The binder covered a surface made of strands and their adjoining loops on a DUF2147 domain-containing protein from Rhodobacterales, where hydrophobic and aromatic side chains lay among charged ones. All structures and binding changes described here were computed predictions, not observations.

Target sequence: MKKLILSTAFGLGLTGMAAADPVAGIWKTAEGEEGGYLHVGIAPCGSAICGTINTAFDANGNMSPEYENLGKQIIWDMTADGGGSYSGGKIWAPDADKTYNSKMSLSGNTLTVKGCVAGGLICRGQDWKRVK

Starting binder sequence: SSSSFLFFFSEEFAKLFDELDEIIEEAKKNGLSAEELKEKLNKFYEKLEKVTGSEDAEEIKDQVYDVFDSLIAEIERSSSSSN

A model of the two together, with the target as the first chain:
């Protein structure tokens, strides 16, 4: 693929958005089975909260600029409920190529991000850590 | 491409939850008898008991048990009403 430079790097998702909601920022995802992880930029998007894959890293912490999903939206339709609670969203899991219902909970510099099935009744979460 | 980002459910669990969704949909659409639905849920439970191997499996099973308790209670209440 010839997508060497993405417009999304230009917009990073954080420009002018830092004070709009406490969840806005750059978040390090939980490490996968092979130790790789993402930096996801979270910001308001209209009346919702969205997340975009900014950077991918291998198990050694080296950037993987060839990762095909850089710049893609991974979180959308998320509603800020107040008090660090976010619900009603969707999250796309790139490896499974599967979209789950999603909700999140913010506590300090930890964001618990959940993927849910069975109408939202059965969830698994992972903790993301704030980078910025 | 990397295949190690953002896991929520193993493939085995995802398959089982697709089956659970089908059982719930069938019950809502077709009005399965209480006995038929209990039988389907028990068979699903047996499959779930065989899916082990991660430390998070107990938490997932606990969530499934809570869903089962709610479904069974609703089924028994509906079965009473239709008599």
């Amino acid at each position: 693929m010839k997508k060497l430079i993405l417009s999304t790097a230009f917009g990073l998702g954080l420009t002018g958005m830092a004070a709009a909601d406490p969840v806005a920022g750059i978040w390090k995802t939980a490490e996968g089975e092979e130790g790789g992880y993402l930096h996801v930029g979270i910001a308001p998007c209209g009346s919702a909260i969205c997340g975009t894959i900014n950077t991918a890293f291998d198990a050694n912490g080296n950037m993987s600029p060839e990762y095909e999903n850089l710049g893609k939206q991974i979180i959308w339709d998320m509603t800020a409920d107040g008090g660090g609670s976010y619900s009603g969203g969707k999250i796309w899991a790139p490896d499974a190529d599967k979209t789950y219902n999603s909700k999140m909970s913010l506590s300090g510099n930890t964001l618990t991000v959940k993927g849910c099935v069975a109408g939202g009744l059965i969830c698994r979460g992972q903790d993301w850590k704030r980078v910025k | 491409s990397s295949s190690s980002f953002l896991f929520f459910f193993s493939e085995e669990f995802a398959k089982l939850f697709d089956e659970l969704d089908e059982i719930i949909e069938e019950a809502k659409k077709n009005g399965l008898s209480a006995e038929e639905l209990k039988e389907k849920l028990n068979k699903f439970y047996e499959k779930l008991e065989k899916v082990t191997g991660s430390e998070d499996a107990e938490e997932i099973k606990d969530q499934v048990y809570d869903v089962f308790d709610s479904l069974i209670a609703e089924i028994e209440r509906s079965s009473s009403s239709s008599n």

The binder met the target through its N-terminal loop and its first and third helices. Each round made two changes to the parent, the best design up to that point.

Round 1 changed binder Phe9 to Ile and Asp18 to Glu. Phe9 had rested against target Tyr100, Val117 and Ile122 through Arg124, and Asp18 had formed a salt bridge with target Lys98. Predicted affinity was lower, and the parent stayed. The variant could not be placed reliably. Since Glu keeps the charge, losing the broad aromatic ring was the likelier cause.

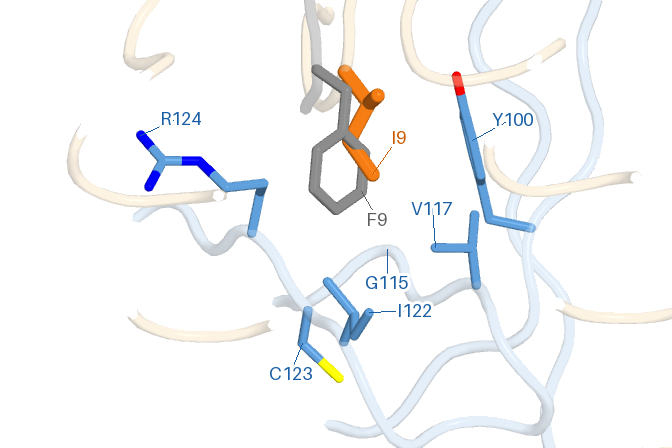
Binder Phe9 to Ile near target Tyr100, Val117 and Arg124, with the old side chain gray, the new one orange and target residues blue. These views use one predicted model apiece and draw its polar contacts as dashes; the description keeps to bonds found in a majority of the models.

Round 2 changed binder Phe5 to Met and Asp18, the partner of target Lys98, to Gly. Phe5 had covered target Gly36, Tyr37, Leu38 and Tyr67. The pair was predicted to be tolerated but, offering no gain, was not kept. Met reached the same residues, while Gly made no lasting contact. A flexible hydrophobic chain could apparently replace the ring, and the salt bridge seemed dispensable.

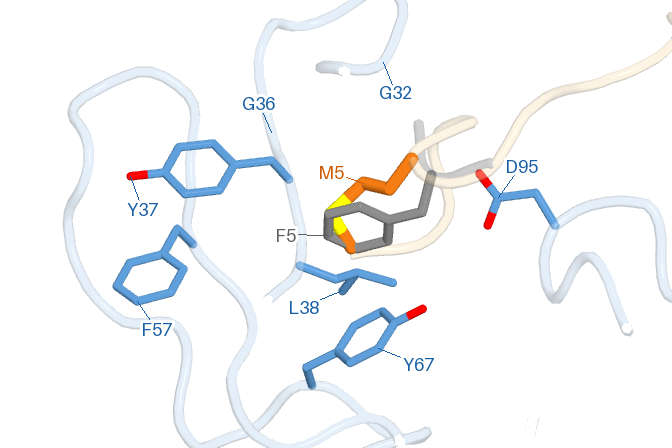
Binder Phe5 to Met beside target Gly36, Tyr37, Leu38 and Tyr67.

In round 3, binder Ser1, which had no stable contact, became Arg, and Phe8 became Asn. Phe8 had sat among target Ile91, Tyr100, Val113, Lys114, Gly115 and Gln126. The predicted effect was negative, and both changes were dropped. No dependable binding position emerged, plausibly because a small polar amide could not fill this largely nonpolar site.

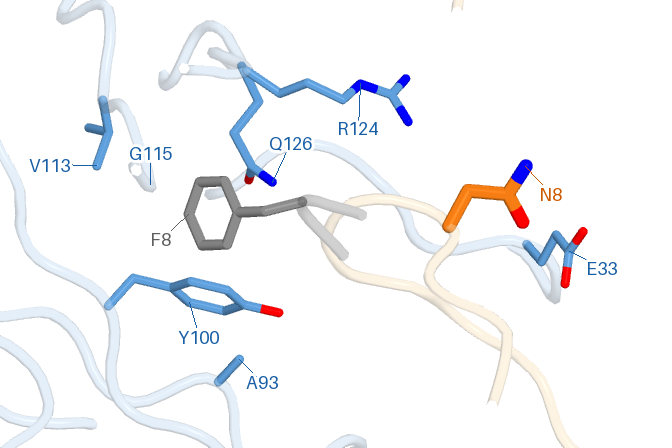
Binder Phe8 to Asn, laid onto the earlier design's pose, near target Tyr100, Val113 and Gly115.

Round 4 changed binder Phe7 to Arg and Asp56 to Tyr. Phe7 had contributed only a backbone hydrogen bond to target Gln126, whereas Asp56 had a salt bridge with target Arg124. Predicted affinity was about the same, so the parent remained. Arg kept the backbone bond and met target Asp95, and Tyr only grazed target Cys123 and Arg124. A bond made by the main chain probably left latitude for the side chain.

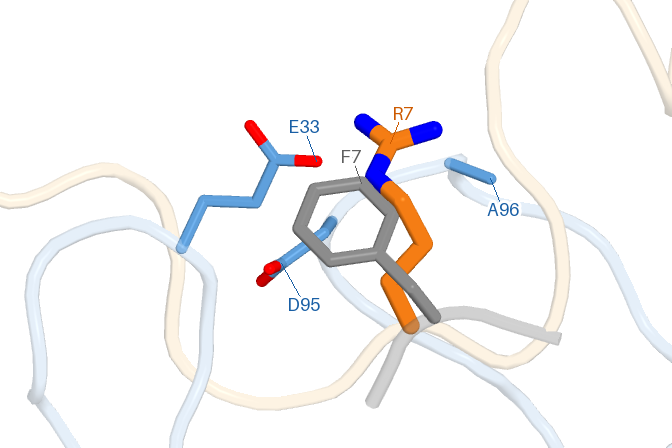
Binder Phe7 to Arg near target Glu33 and Asp95.

Round 5 returned to the same contacts with target Gln126 and Arg124, changing binder Phe7 to Met and Asp56 to Ala. The predicted effect was neutral, and neither change was adopted. Met preserved the backbone bond and lay against target Glu33, while Ala scarcely reached Arg124. Neither original side chain seemed essential.

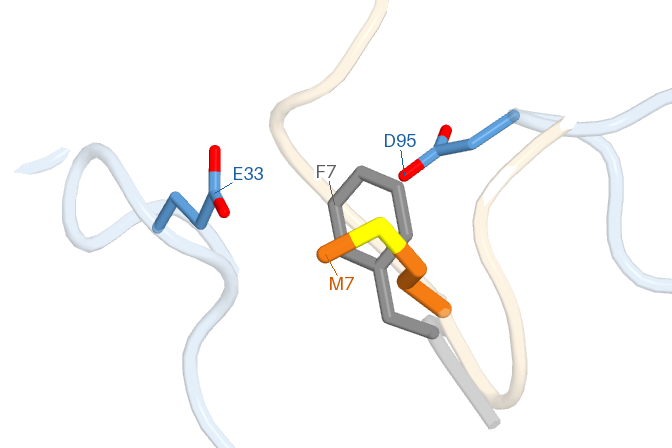
Binder Phe7 to Met near target Glu33 and Asp95.

Round 6 changed binder Phe13 to Glu and Ile60 to Leu. Phe13 had made no persistent contact, and Ile60 had only brushed target Arg124. Predicted affinity was much higher, and this variant became the parent. Glu13 formed a salt bridge with Arg124, while Leu60 lightly met target Ile122, Cys123 and Arg124. Trading an idle ring for a complementary charge was an attractive explanation, although the two contributions could not be separated.

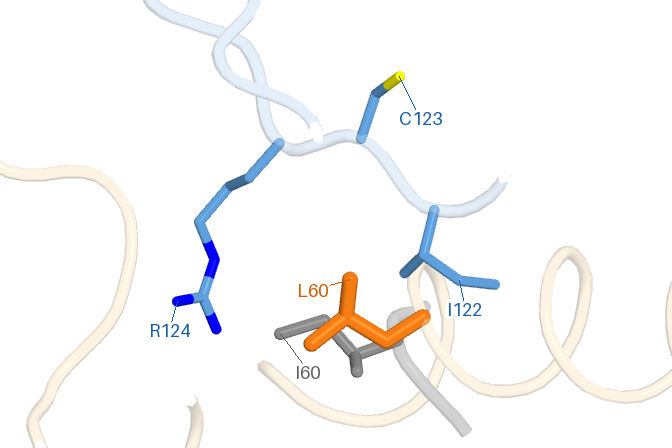
Binder Ile60 to Leu beside target Ile122, Cys123 and Arg124.

Round 7 changed binder Phe8, in its site by target Ile91 and Tyr100, to Trp, and Leu60, lightly touching target Ile122 through Arg124, to Lys. The pair was predicted to impair binding severely and was discarded. Trp retained the site, extended to target Trp128 and added hydrogen bonds to the target backbone. Lys lay against Ile122 but brought positive charge close to Arg124, and binder Gln63 lost its hydrogen bond to target Cys123. Repulsion, or strain from the larger ring, may have outweighed the added contacts.

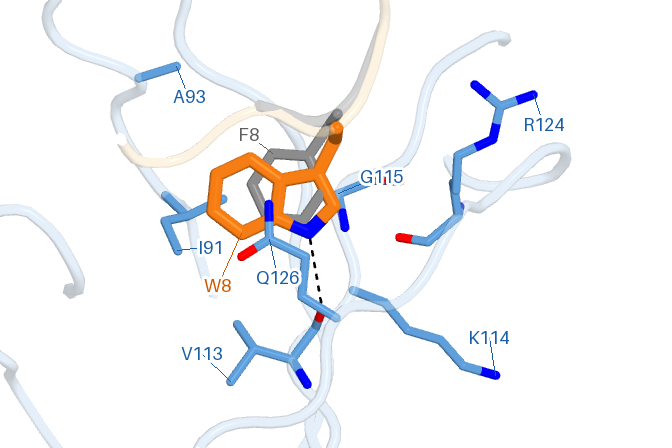
Binder Phe8 to Trp among target Ile91, Val113, Gly115 and Gln126.

In round 8, binder Phe8 became Ala and Leu20 became Asp. The former had filled the site by target Ile91, and the latter had contacted target Ile122. The predicted effect was strongly negative, leaving the parent in place. The binder's position became uncertain. A methyl group would leave the Phe8 site mostly empty, and a carboxylate would suit its hydrophobic neighbor poorly, so either could have contributed.

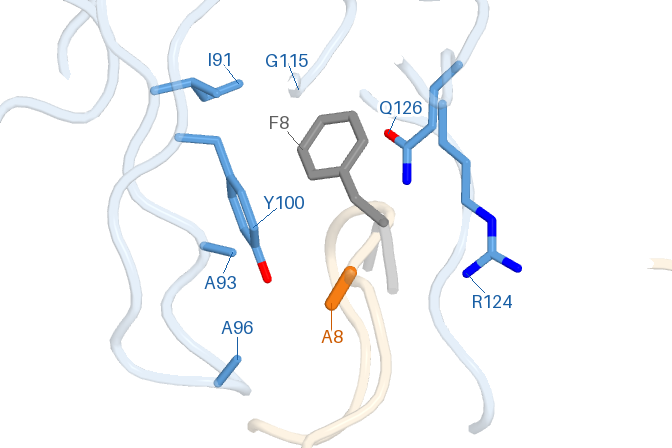
Binder Phe8 to Ala near target Ile91, Tyr100 and Gly115.

Round 9 changed binder Phe5 to Tyr and Ala14 to Asp. Phe5 had lain over target Gly36 through Leu38, Tyr67 and Asp95, while Ala14 had just reached target Lys98. This was predicted to improve binding, and both changes entered the parent. Tyr5 added contact with target Ala56 and a hydrogen bond to the backbone of target Phe57. Asp14 formed a salt bridge with Lys98 and a hydrogen bond to target Tyr100. Both supplied polar groups where partners were available, which probably explained their joint benefit.

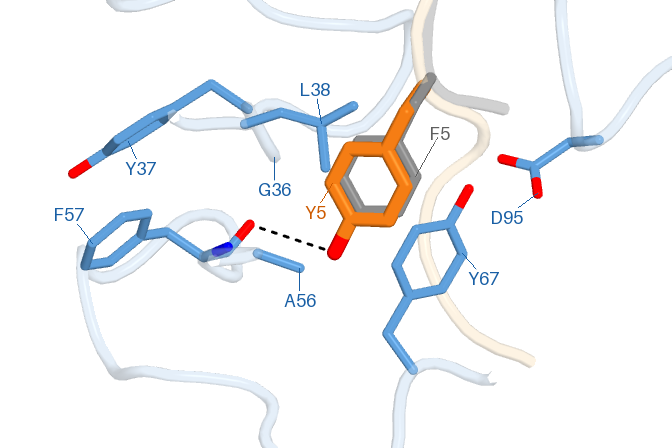
Binder Phe5 to Tyr near target Tyr37, Ala56, Phe57 and Tyr67.

Round 10 changed binder Tyr5, bonded to the backbone of target Phe57, to Leu, and Asp14, paired with target Lys98 and Tyr100, to Asn. Predicted affinity hardly moved, and the parent was retained. Leu still covered target Gly36, Leu38 and Tyr67 but lost the bond to Phe57. Asn lost the salt bridge yet kept the contact with Lys98 and the bond to Tyr100. Those surviving interactions may therefore have mattered more than the hydroxyl or the charge.

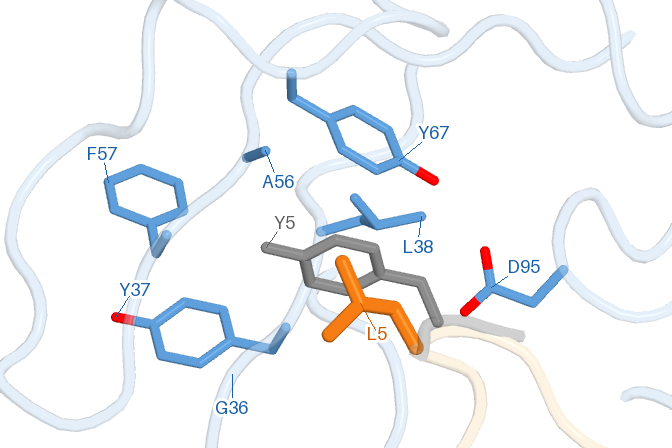
Binder Tyr5 to Leu near target Gly36, Leu38, Phe57 and Tyr67.

Round 11 changed binder Phe8 to Asn and Glu13 to Leu, replacing the ring beside target Ile91 and the acid paired with target Arg124. The combination was predicted to be highly damaging and was rejected. Each new residue made only glancing contact with Arg124, and binder Phe7 lost its backbone bond to target Gln126. Vacating the nonpolar site and breaking the salt bridge probably compounded each other.

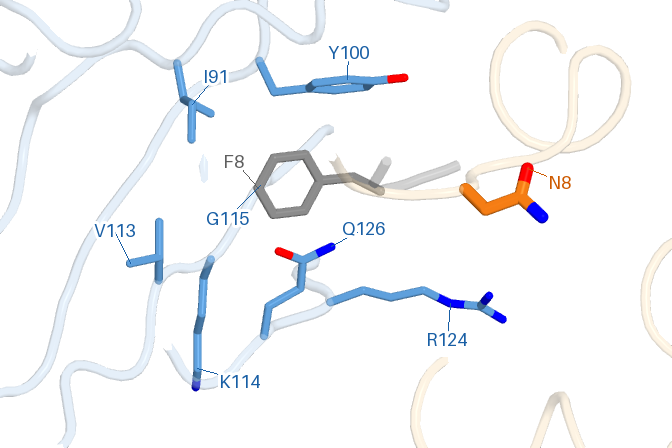
Binder Phe8 to Asn near target Ile91, Tyr100 and Arg124.

In round 12, binder Phe9 became Ala and Val64 became Leu. Phe9 had contacted target Tyr100, Val117, Cys123 and Arg124, and Val64 had skimmed target Ile122. Predicted affinity was far lower, so the parent stood. Leu settled against Ile122, but Ala kept only faint contact with Tyr100 and Arg124. As in round 1, the result suggested a need for the ring at position 9.

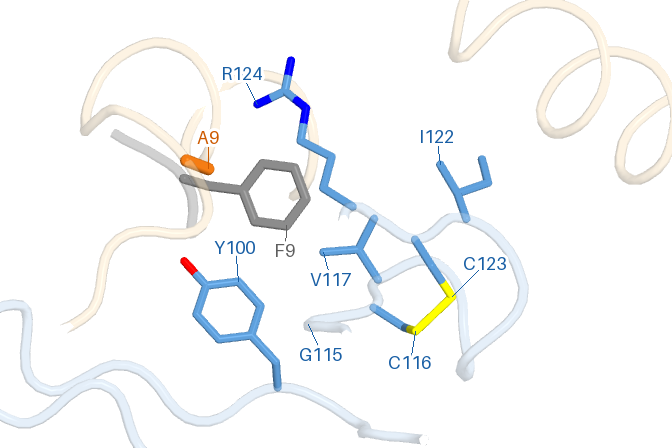
Binder Phe9 to Ala near target Tyr100, Val117 and Arg124.

Round 13 changed binder Asp56, by then only marginally touching target Arg124, to Leu, and Val67, which rested on target Leu121, to Met. The pair was predicted to impair binding and was not carried forward. Both new residues kept much the same contacts, which left the decline unexplained. Earlier tolerance at position 56 pointed tentatively to Met67.

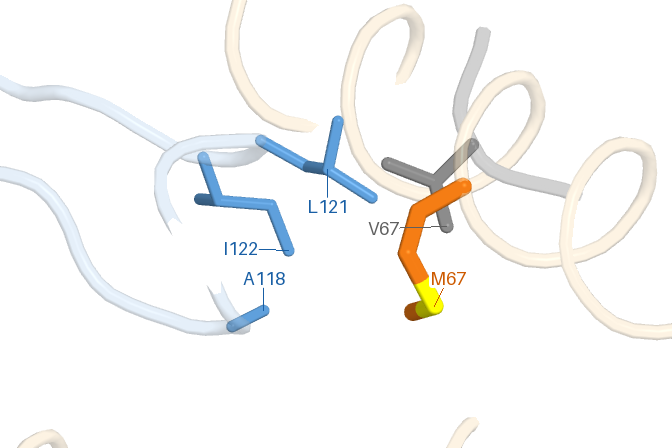
Binder Val67 to Met near target Ala118, Leu121 and Ile122.

Round 14 changed binder Phe7, with its backbone bond to target Gln126, to Tyr, and Leu20, in slight contact with target Ala118 and Ile122, to Lys. Predicted affinity was much lower, and the variant was set aside. Its placement on the target was unreliable. Position 7 had accepted Arg and Met, whereas both variants with a charge at position 20 fared badly. Leu20 may have supported the binder's own helical packing as well as the interface.

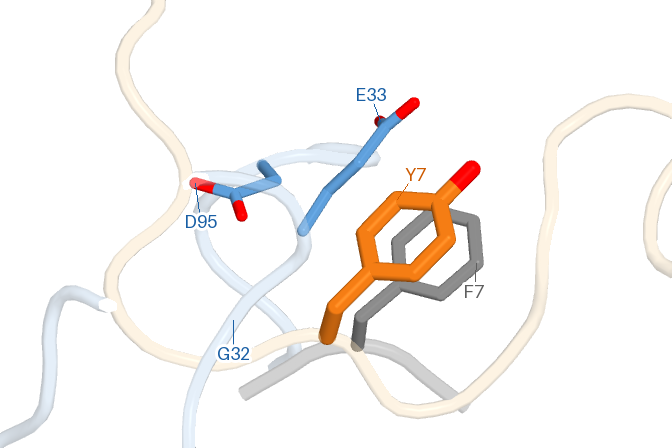
Binder Phe7 to Tyr near target Gly32, Glu33 and Asp95.

Round 15 changed binder Phe17 to Met and Gln63 to Glu. Phe17 had spanned target Val117 and Ile122, and Gln63 had lain along Ile122 while hydrogen bonding to the backbone of target Cys123. The predicted effect was negative, and the parent was kept. Met contacted only Val117. Glu lost the bond to Cys123 and paired with target Arg124, while binder Glu13 lost its own bridge there. The new salt bridge thus seemed merely to displace an existing one, at the cost of other contacts.

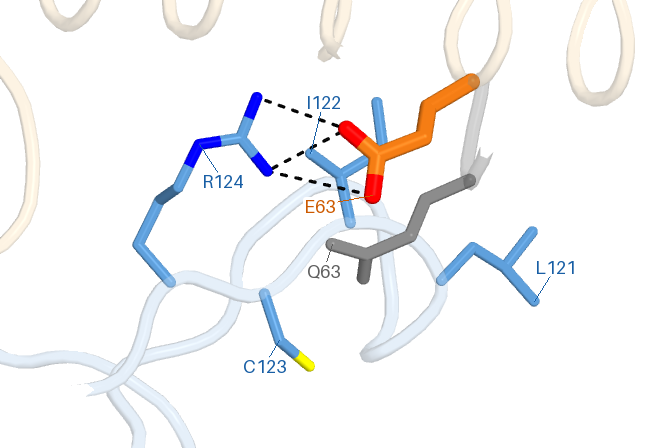
Binder Gln63 to Glu near target Ile122, Cys123 and Arg124.

Round 16 changed binder Leu6 to Ile and Gln63, bonded to target Cys123, to Leu. Leu6 had nestled among target Thr29, Leu38, Ile74, Pro94 and Trp128. These changes were predicted to be damaging and were not adopted. Ile gained target Ala93 but lost Thr29, Ile74 and Trp128, perhaps because branching nearer the backbone shortened its reach. Leu63 still met target Ile122 but had no side-chain group for the hydrogen bond.

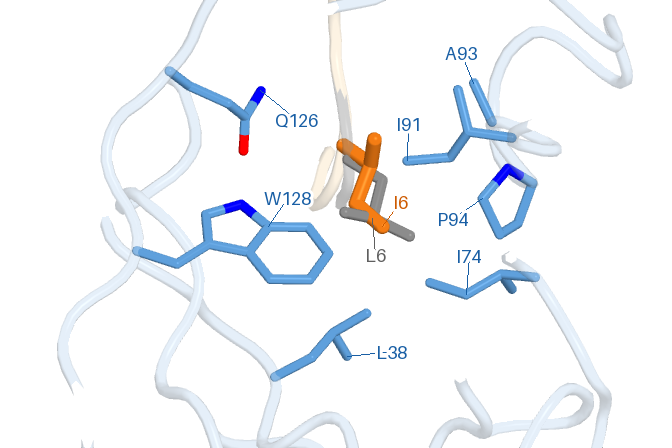
Binder Leu6 to Ile among target Leu38, Ile74, Pro94 and Trp128.

The best design was the parent established in round 9, carrying Phe5 to Tyr, Phe13 to Glu, Ala14 to Asp and Ile60 to Leu. Its predicted affinity was far higher than that of the start, and its interface was modelled with confidence.

Final binder sequence: SSSSYLFFFSEEEDKLFDELDEIIEEAKKNGLSAEELKEKLNKFYEKLEKVTGSEDAEELKDQVYDVFDSLIAEIERSSSSSN

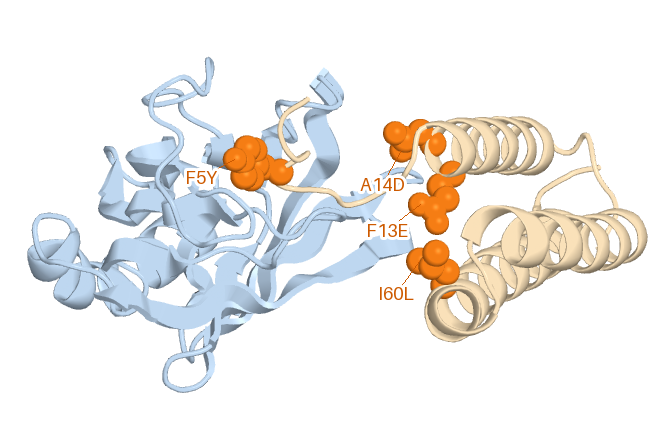
The whole final complex, with the target pale blue, the binder pale orange and side chains differing from the start as orange spheres.

Although changes were always paired, the predictions favored a consistent pattern. The binder's loop carried the hydrophobic center of the interface, with Phe8 by target Ile91 and Val113, Phe9 by target Tyr100 and Val117, and Leu6 reaching target Trp128. Binder position 5 accepted aromatic or aliphatic hydrophobes, and position 7 served mainly through its backbone. On the helices, the predictions favored an acid at 13 facing target Arg124, Asp or Asn at 14 bonding to target Tyr100, and Gln63 bonding to the backbone of target Cys123. Binder Phe17, Leu20, Leu60 and Val67 supplied nonpolar surface around target Val117, Leu121 and Ile122. The features to avoid, by the same predictions, were smaller side chains at binder positions 8 and 9, a charge at 20, a positive charge near target Arg124, and a new acid that competed with binder Glu13 for that arginine.